Reshaping a minibinder against elongation factor P

An exposed patch of β-strands poses a chemical problem: aromatic and aliphatic side chains lie among polar and charged ones, and a partner must cover the former without stranding the latter from water. Here the patch belongs to elongation factor P from Acidobacteriota, and the partner is a 71-residue helical minibinder.

Target sequence: MSCRPASFLYNDAHGFHFMDEKSYDQATFSEDAVDADRGYLKEGGSLQVLKYNGNPVSLQLPQYVELAVVSADLGLRGDTAAGVATKQATLETGLSVRVPLFIKEGELVRVNTQTGEVAGRA

Starting binder: NPAEDARLRAQIRQLIREIERLIRQFSRAERQRKMRALQQLMERAGGADPRTRKRAFKVLLRFLRLLKRDQ

A model of the two together, with the target as the first chain:
């Protein structure tokens, strides 16, 4: 088993395409192999590709990724009673998350890839 | 859109020239490996439709950014 630094390039009808950041070799993962991780794959984003006997077998996401907000609620919804207000937003990858009310469309947020929660403004 | 695709082809040619210029700044052994990688990326882009050309452009741009990082 070896872990290789890689960049996510794009997805198409053939799958999700990655490039090793040192060798420049490309690897392709099926949609099923990427599964829930797709929401954290930003074009040009860095991650690790796990290999077994030279074959790509899985992805290893960084703890945090920075993703842009492409749409967000108007902030008309209040929080419950906790004193912390959040609103729904959709990120550039299609991921749906809760963000603080001050976050606007076009801004970058840090997302914890293990929990799916926004950790703050990037 | 034929005009947009023509601009994209020109951008790709310019990007390739920039990549080649940067590769020449590496050691002889590294130049060979990097030039082979560029050739493979260009072969995948050759004769492609506009959608495939857009993807080729993104790959070449990422390659350039990695070269600049490693410089």

All structures and outcomes here are computed predictions, untested by experiment. Each candidate is built from, and compared with, the best design so far, called the template. Swaps always refer to the binder, whose second and third helices face the target.

1. The first swap is p.Lys58Asn, in helix 3, where the lysine rests against target Glu43 and forms a salt bridge with it. The resulting sequence is predicted to bind more loosely. No reliable bound arrangement emerges, but a short, neutral amide is presumably a poor substitute for a long cation beside this carboxylate.

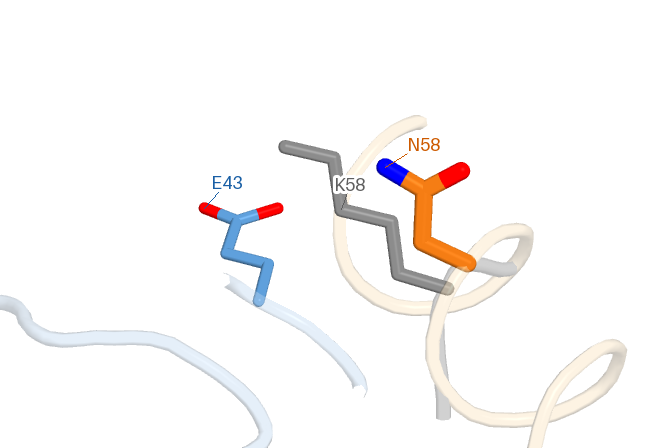
The swap p.Lys58Asn near target Glu43, with the old side chain gray, the new one orange and target residues blue. Dashes in these pictures mark polar contacts in a single prediction; the description keeps to bonds found in a majority of the models.

2. Arg55, in helix 3, lies against target Tyr10 and Asp12, pairing with the latter's charge, and this candidate carries p.Arg55Ile. The binder appears to hold less tightly in the prediction. Its placement is uncertain, so the lost charge cannot be separated from the shape of isoleucine as a cause.

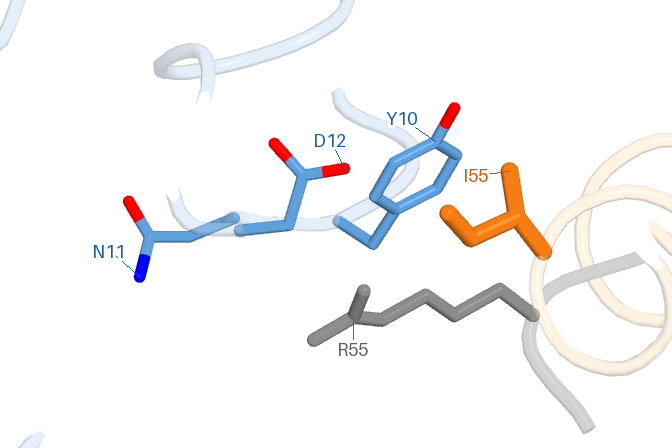
The swap p.Arg55Ile beside target Tyr10, Asn11 and Asp12.

3. The swap p.Lys34Pro replaces a helix 2 lysine that hydrogen-bonds to target Tyr24. If it is applied, binding is expected to go down. The complex cannot be modelled with confidence. Proline lacks a backbone amide hydrogen and may distort the helix.

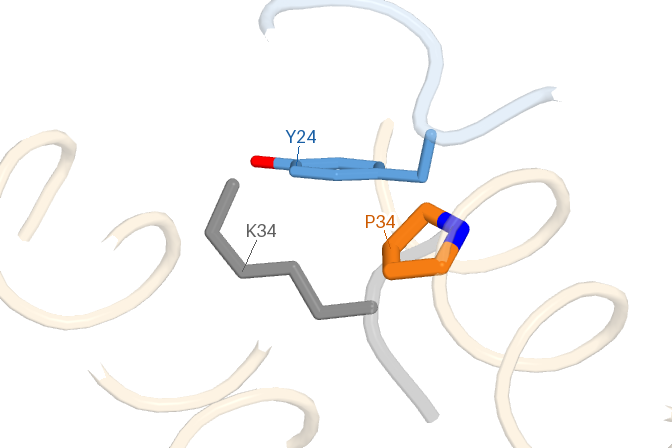
The swap p.Lys34Pro near target Tyr24.

4. Further along helix 2, p.Arg44Gln changes a residue that hydrogen-bonds to target Gln26. This sequence is predicted to bind more tightly and becomes the template. Gln44 keeps the hydrogen bond, and binder Lys34 now also leans on target Tyr24. A neutral partner needs no countercharge, so a shorter amide may do the same job more economically.

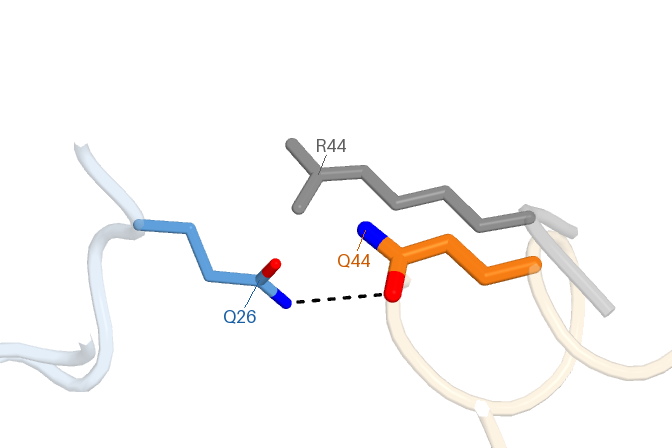
The swap p.Arg44Gln beside target Gln26.

5. This candidate combines p.Leu41Phe, p.Arg62Tyr and p.Phe63Met. Leu41 grazes target Gln26, and Phe63 sits against target Tyr24. Arg62 hydrogen-bonds to the target's Ser7, Ser46 and Gly44 backbone, pairs with Glu21, and lies across Leu9 and Met19. The modelled binder holds far less tightly. Phe41 reaches Met19 and Gln26, and Met63 stays on Tyr24, but Tyr62 keeps only packing against Leu9 and Gly44. Uncompensated polar losses may contribute, although no swap is isolated.

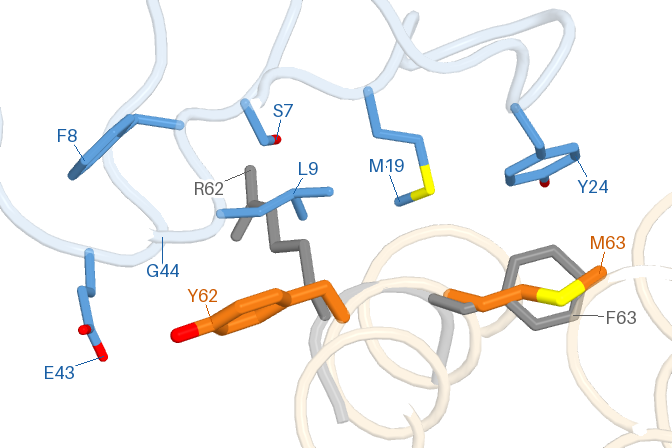
The swaps p.Arg62Tyr and p.Phe63Met among target Ser7, Leu9, Met19, Tyr24 and Gly44.

6. In helix 2, p.Arg33Leu replaces an arginine that only brushes target Lys22. With this swap, predicted binding goes up sharply, and Leu33 joins the template. The leucine settles against target Tyr24. The likely benefit is twofold: a nonpolar side chain covers the aromatic ring, and a positive charge leaves the neighbourhood of a lysine.

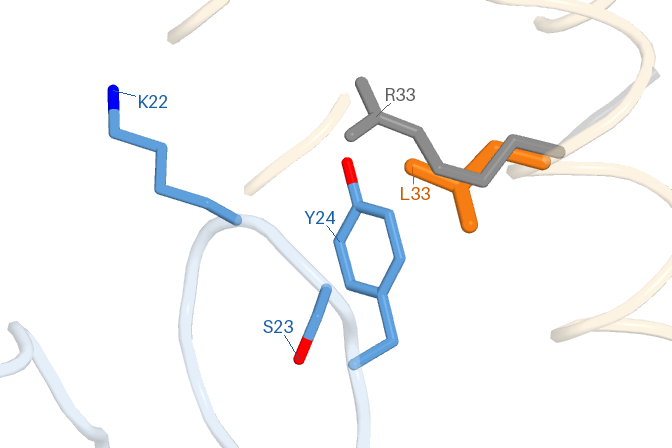
The swap p.Arg33Leu beside target Lys22, Ser23 and Tyr24.

7. Next comes p.Ala56Arg, at a helix 3 position with no lasting target contact. The sequence is predicted to bind far more loosely. Arg56 finds no partner either, so the contacts do not explain the result. The large side chain might disturb the binder's own packing.

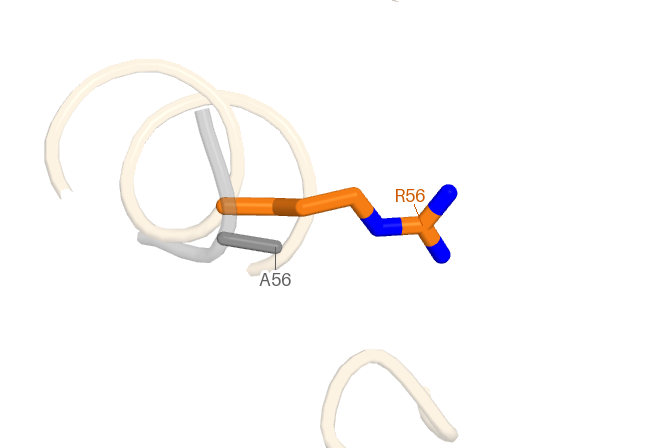
The swap p.Ala56Arg, with no target residue close enough to draw.

8. The swaps p.Leu33Met, p.Leu41Phe and p.Leu66Ile change leucines that respectively cover target Tyr24, graze Gln26 and rest on Glu21. The binder appears to hold less tightly in the model. Met33 and Ile66 keep those partners and Phe41 meets target Met19, but binder Gln44 loses its bond to Gln26 and Val59 shifts from target Tyr10 to Gln26. Together, the new shapes may seat the helices less well.

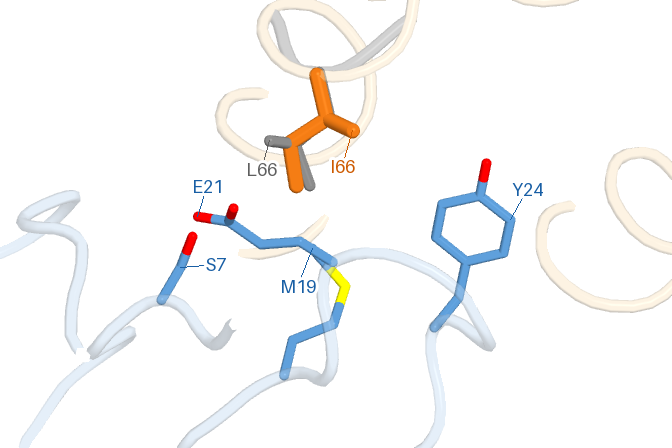
The swap p.Leu66Ile near target Ser7, Met19, Glu21 and Tyr24.

9. Val59, in helix 3, packs against target Leu9 and Tyr10, and is changed by p.Val59Thr. Binding is expected to go down. Thr59 keeps Leu9 but loses Tyr10. Because threonine is nearly valine's shape, with a hydroxyl replacing a methyl, the result suggests that this spot prefers a nonpolar surface.

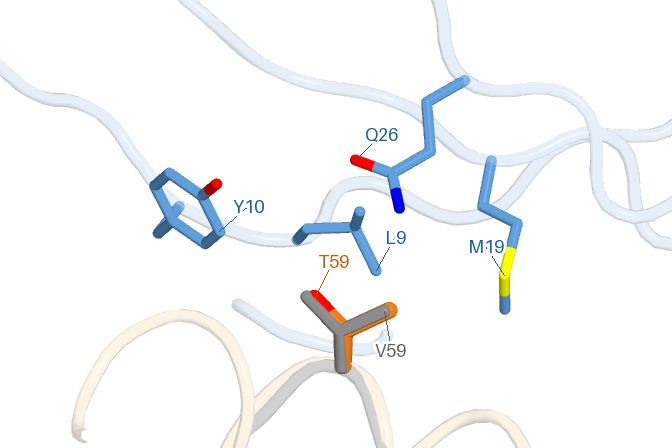
The swap p.Val59Thr beside target Leu9 and Tyr10.

10. This candidate carries p.Gln44Glu, p.Phe63Tyr and p.Asp70Ser. The old residues respectively bond to target Gln26, pack against Tyr24, and skim Glu21 and Tyr24. The sequence is predicted to bind much more loosely. Glu44 and Tyr63 keep their partners and Ser70 still skims Tyr24, yet binder Leu33 loses its packing on that ring and Lys34 its hydrogen bond. Added polarity may unsettle this cluster, though the responsible swap is unknown.

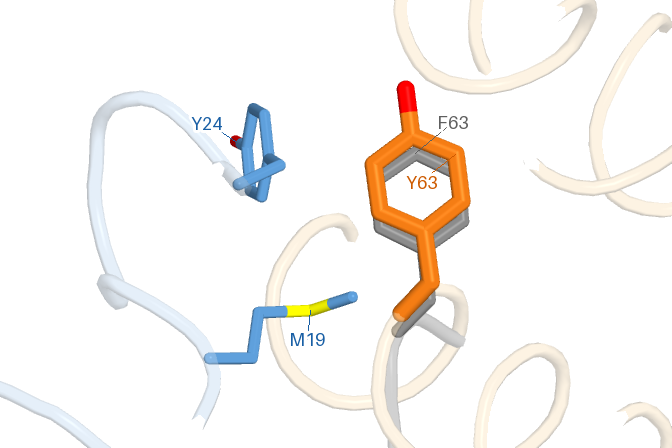
The swap p.Phe63Tyr beside target Met19 and Tyr24.

11. Helix 3 receives p.Lys58Tyr, p.Arg62Lys and p.Arg69Lys. Lys58 pairs with target Glu43, while both arginines pair with Glu21, Arg62 also contacting the strands around Ser7. The modelled binder holds far less tightly. Tyr58 and Lys69 make no persistent contact, and Lys62 retains Ser7, Leu9 and the Gly44 backbone but misses Glu21. Leaving both glutamates unpaired is a plausible cause.

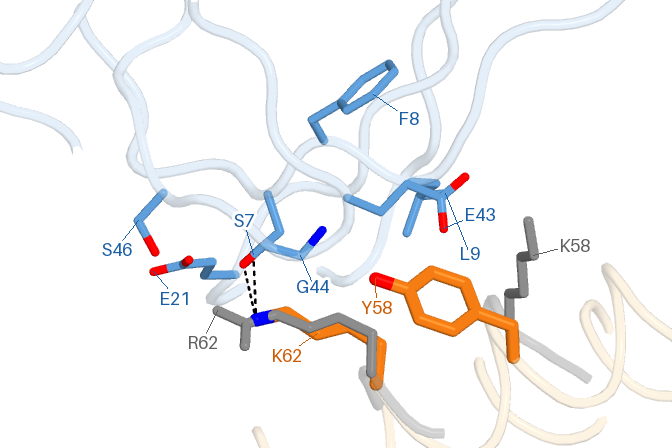
The swaps p.Arg62Lys and p.Lys58Tyr near target Ser7, Leu9, Glu21, Glu43 and Gly44.

12. Here the swaps are p.Lys34Tyr, p.Arg55Lys and p.Asp70Asn. Lys34 bonds to and leans on target Tyr24, Arg55 engages Tyr10 and Asp12, and Asp70 skims Glu21 and Tyr24. If all are applied, predicted binding falls steeply. Tyr34 packs on Tyr24 without the hydrogen bond, Asn70 gains one to that residue, and Lys55 preserves arginine's contacts. Binder Val59 loses target Tyr10, but these changes hardly explain so large a drop.

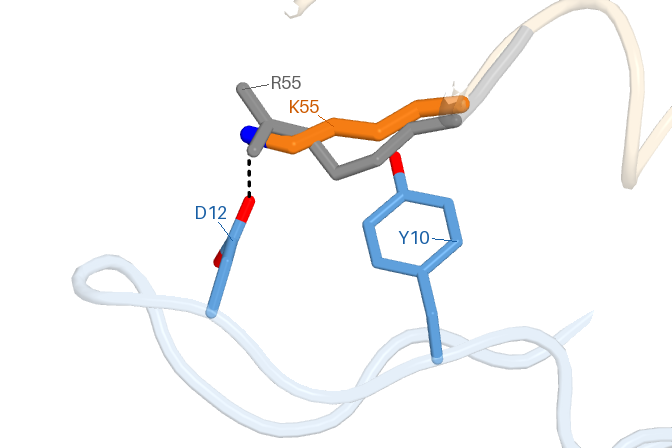
The swap p.Arg55Lys beside target Tyr10 and Asp12.

13. Now p.Arg62Tyr is tested alone, replacing the arginine that links target Ser7, Glu21, Gly44 and Ser46 and covers Leu9 and Met19. The sequence is predicted to bind more loosely. Tyr62 lies against Glu43 and Gly44 instead, and binder Lys58 no longer packs on Glu43. The rigid ring seems to give up the polar network without covering Leu9 in return.

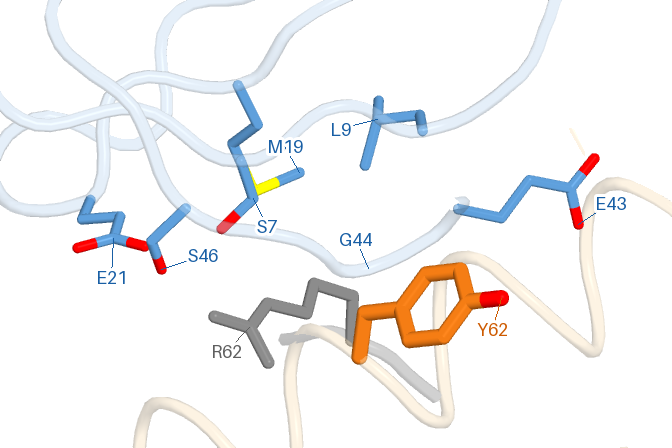
The swap p.Arg62Tyr near target Ser7, Leu9, Glu21, Glu43 and Gly44.

14. This candidate combines p.Arg28Glu, p.Lys58Arg and p.Arg62Ile. Arg28 has no stable target contact, Lys58 pairs with target Glu43, and Arg62 makes the network just described. The binder appears to hold more tightly in the prediction, and all three swaps enter the template. Glu28 stays clear of the target, Arg58 keeps the salt bridge, and Ile62 packs against Leu9 and Gly44, while binder Phe63 gains target Met19. Compact nonpolar packing may compensate for the lost network, but no single swap can take the credit.

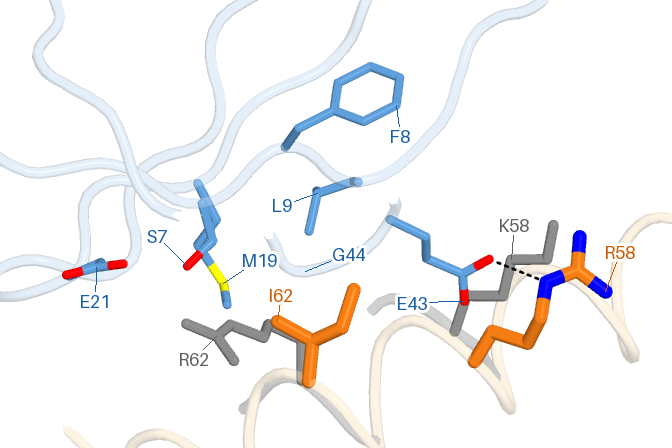
The swaps p.Arg62Ile and p.Lys58Arg near target Leu9, Met19, Glu43 and Gly44.

15. The swaps p.Lys34Gln, p.Arg55Met and p.Arg69Asp remove a hydrogen-bond donor to target Tyr24 and the cations paired with Asp12 and Glu21. Binding is expected to go down. Gln34 and Met55 still rest on Tyr24 and Tyr10 respectively, whereas Asp69 has no steady partner. Repulsion from Glu21 could contribute, although the combination leaves this open.

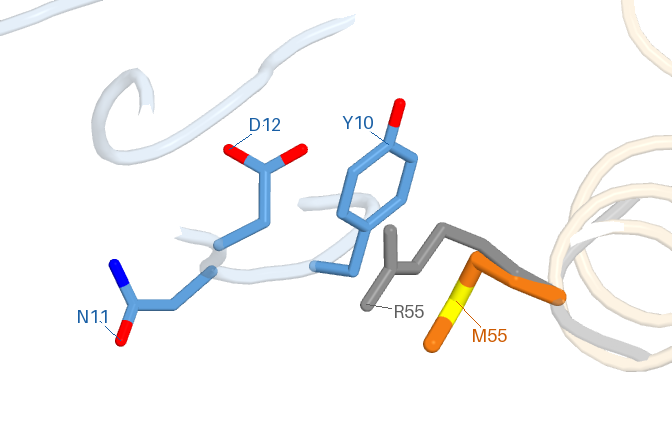
The swap p.Arg55Met beside target Tyr10, Asn11 and Asp12.

16. Near the end of helix 3, p.Asp70Asn alone alters the residue skimming target Glu21 and Tyr24. The sequence is predicted to bind about as tightly, and the template stands. Asn70 hydrogen-bonds to the target's Lys22, Tyr24 and Glu21 backbone, while binder Lys34 loses its bond to Tyr24. Exposed hydrogen bonds may gain little because they replace bonds to water.

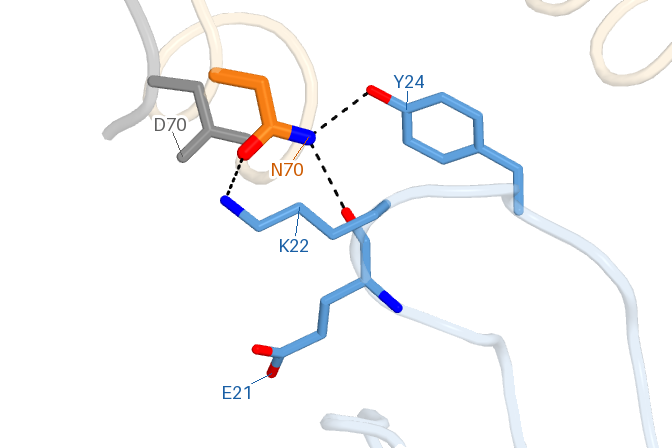
The swap p.Asp70Asn beside target Glu21, Lys22 and Tyr24.

17. With p.Arg55Thr, the arginine resting on target Tyr10 and pairing with Asp12 is replaced. The modelled binder holds about as tightly, so the swap is not adopted. Thr55 keeps Tyr10 without the salt bridge, which therefore seems dispensable here. Isoleucine's poorer result, on the starting design, may reflect its bulk or the different background.

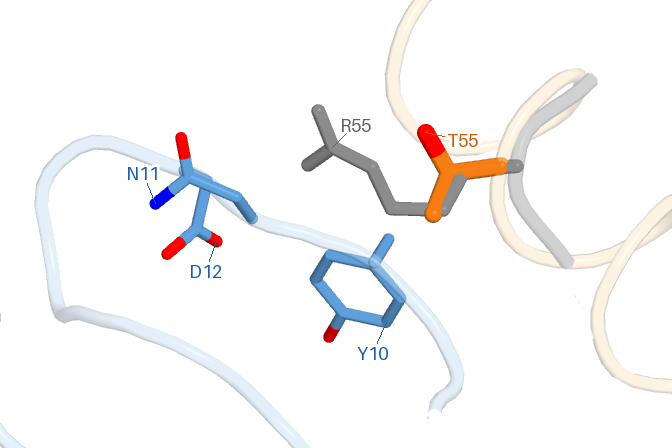
The swap p.Arg55Thr beside target Tyr10, Asn11 and Asp12.

18. The swap p.Leu67Ile changes a helix 3 residue at the fringe of target Tyr24. Predicted binding stays roughly flat, and the template is kept. Ile67 is equally marginal, so the different branching probably matters little.

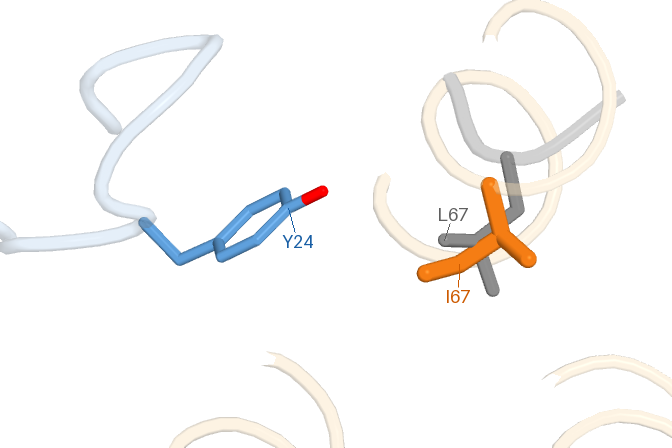
The swap p.Leu67Ile near target Tyr24.

19. In p.Lys54Arg, the helix 3 lysine being replaced has no sustained target contact. The sequence is predicted to bind with about the same tightness, leaving the template unchanged. Arg54 likewise finds no partner, and keeping the charge away from the interface plausibly changes little.

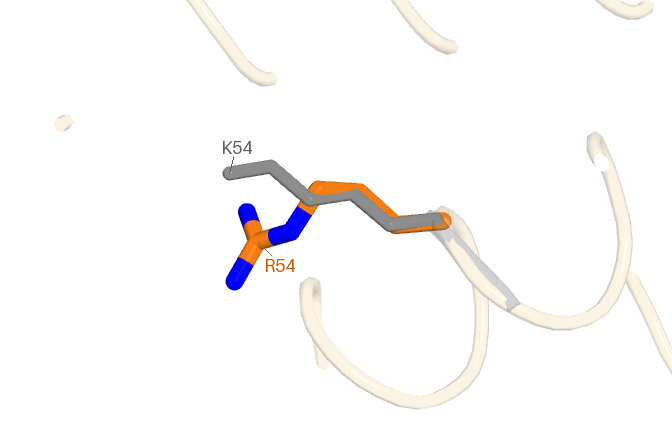
The swap p.Lys54Arg, with no target residue close enough to draw.

The best design is candidate 14, carrying p.Arg28Glu, p.Arg33Leu, p.Arg44Gln, p.Lys58Arg and p.Arg62Ile. Its interface is modelled with confidence, and it is predicted to bind far more tightly than the starting design.

Final binder: NPAEDARLRAQIRQLIREIERLIRQFSEAERQLKMRALQQLMEQAGGADPRTRKRAFRVLLIFLRLLKRDQ

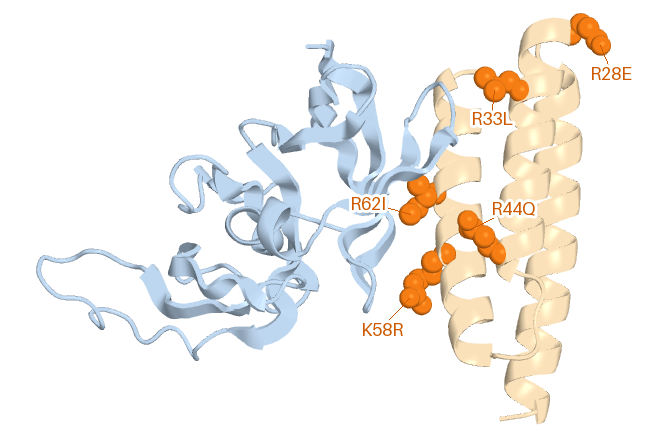
The whole final complex, with the target pale blue, the binder pale orange and side chains that differ from the start as orange spheres.

The predictions favor nonpolar cover for the target's exposed rings and aliphatic side chains. Binder Leu33, the clearest single gain, joins Lys34, Ala37 and Phe63 around target Tyr24, with Phe63 also reaching Met19. Binder Val59 covers target Leu9 and Tyr10, and Ile62 fits against Leu9 and Gly44, although it is tested only alongside other swaps.

Around this core, the predictions favor a neutral amide at binder position 44 for target Gln26, and a long cation at 58 for Glu43. Binder Leu66 and Arg69 flank target Glu21, while position 55 rests on Tyr10 and can forgo its charge in the final template. The changes to avoid are proline at 34, arginine at 33 or 56, asparagine at 58, threonine at 59 and tyrosine at 62, along with isoleucine at 55 on the starting background. Extra hydrogen bonds at the rim bring no predicted gain by themselves.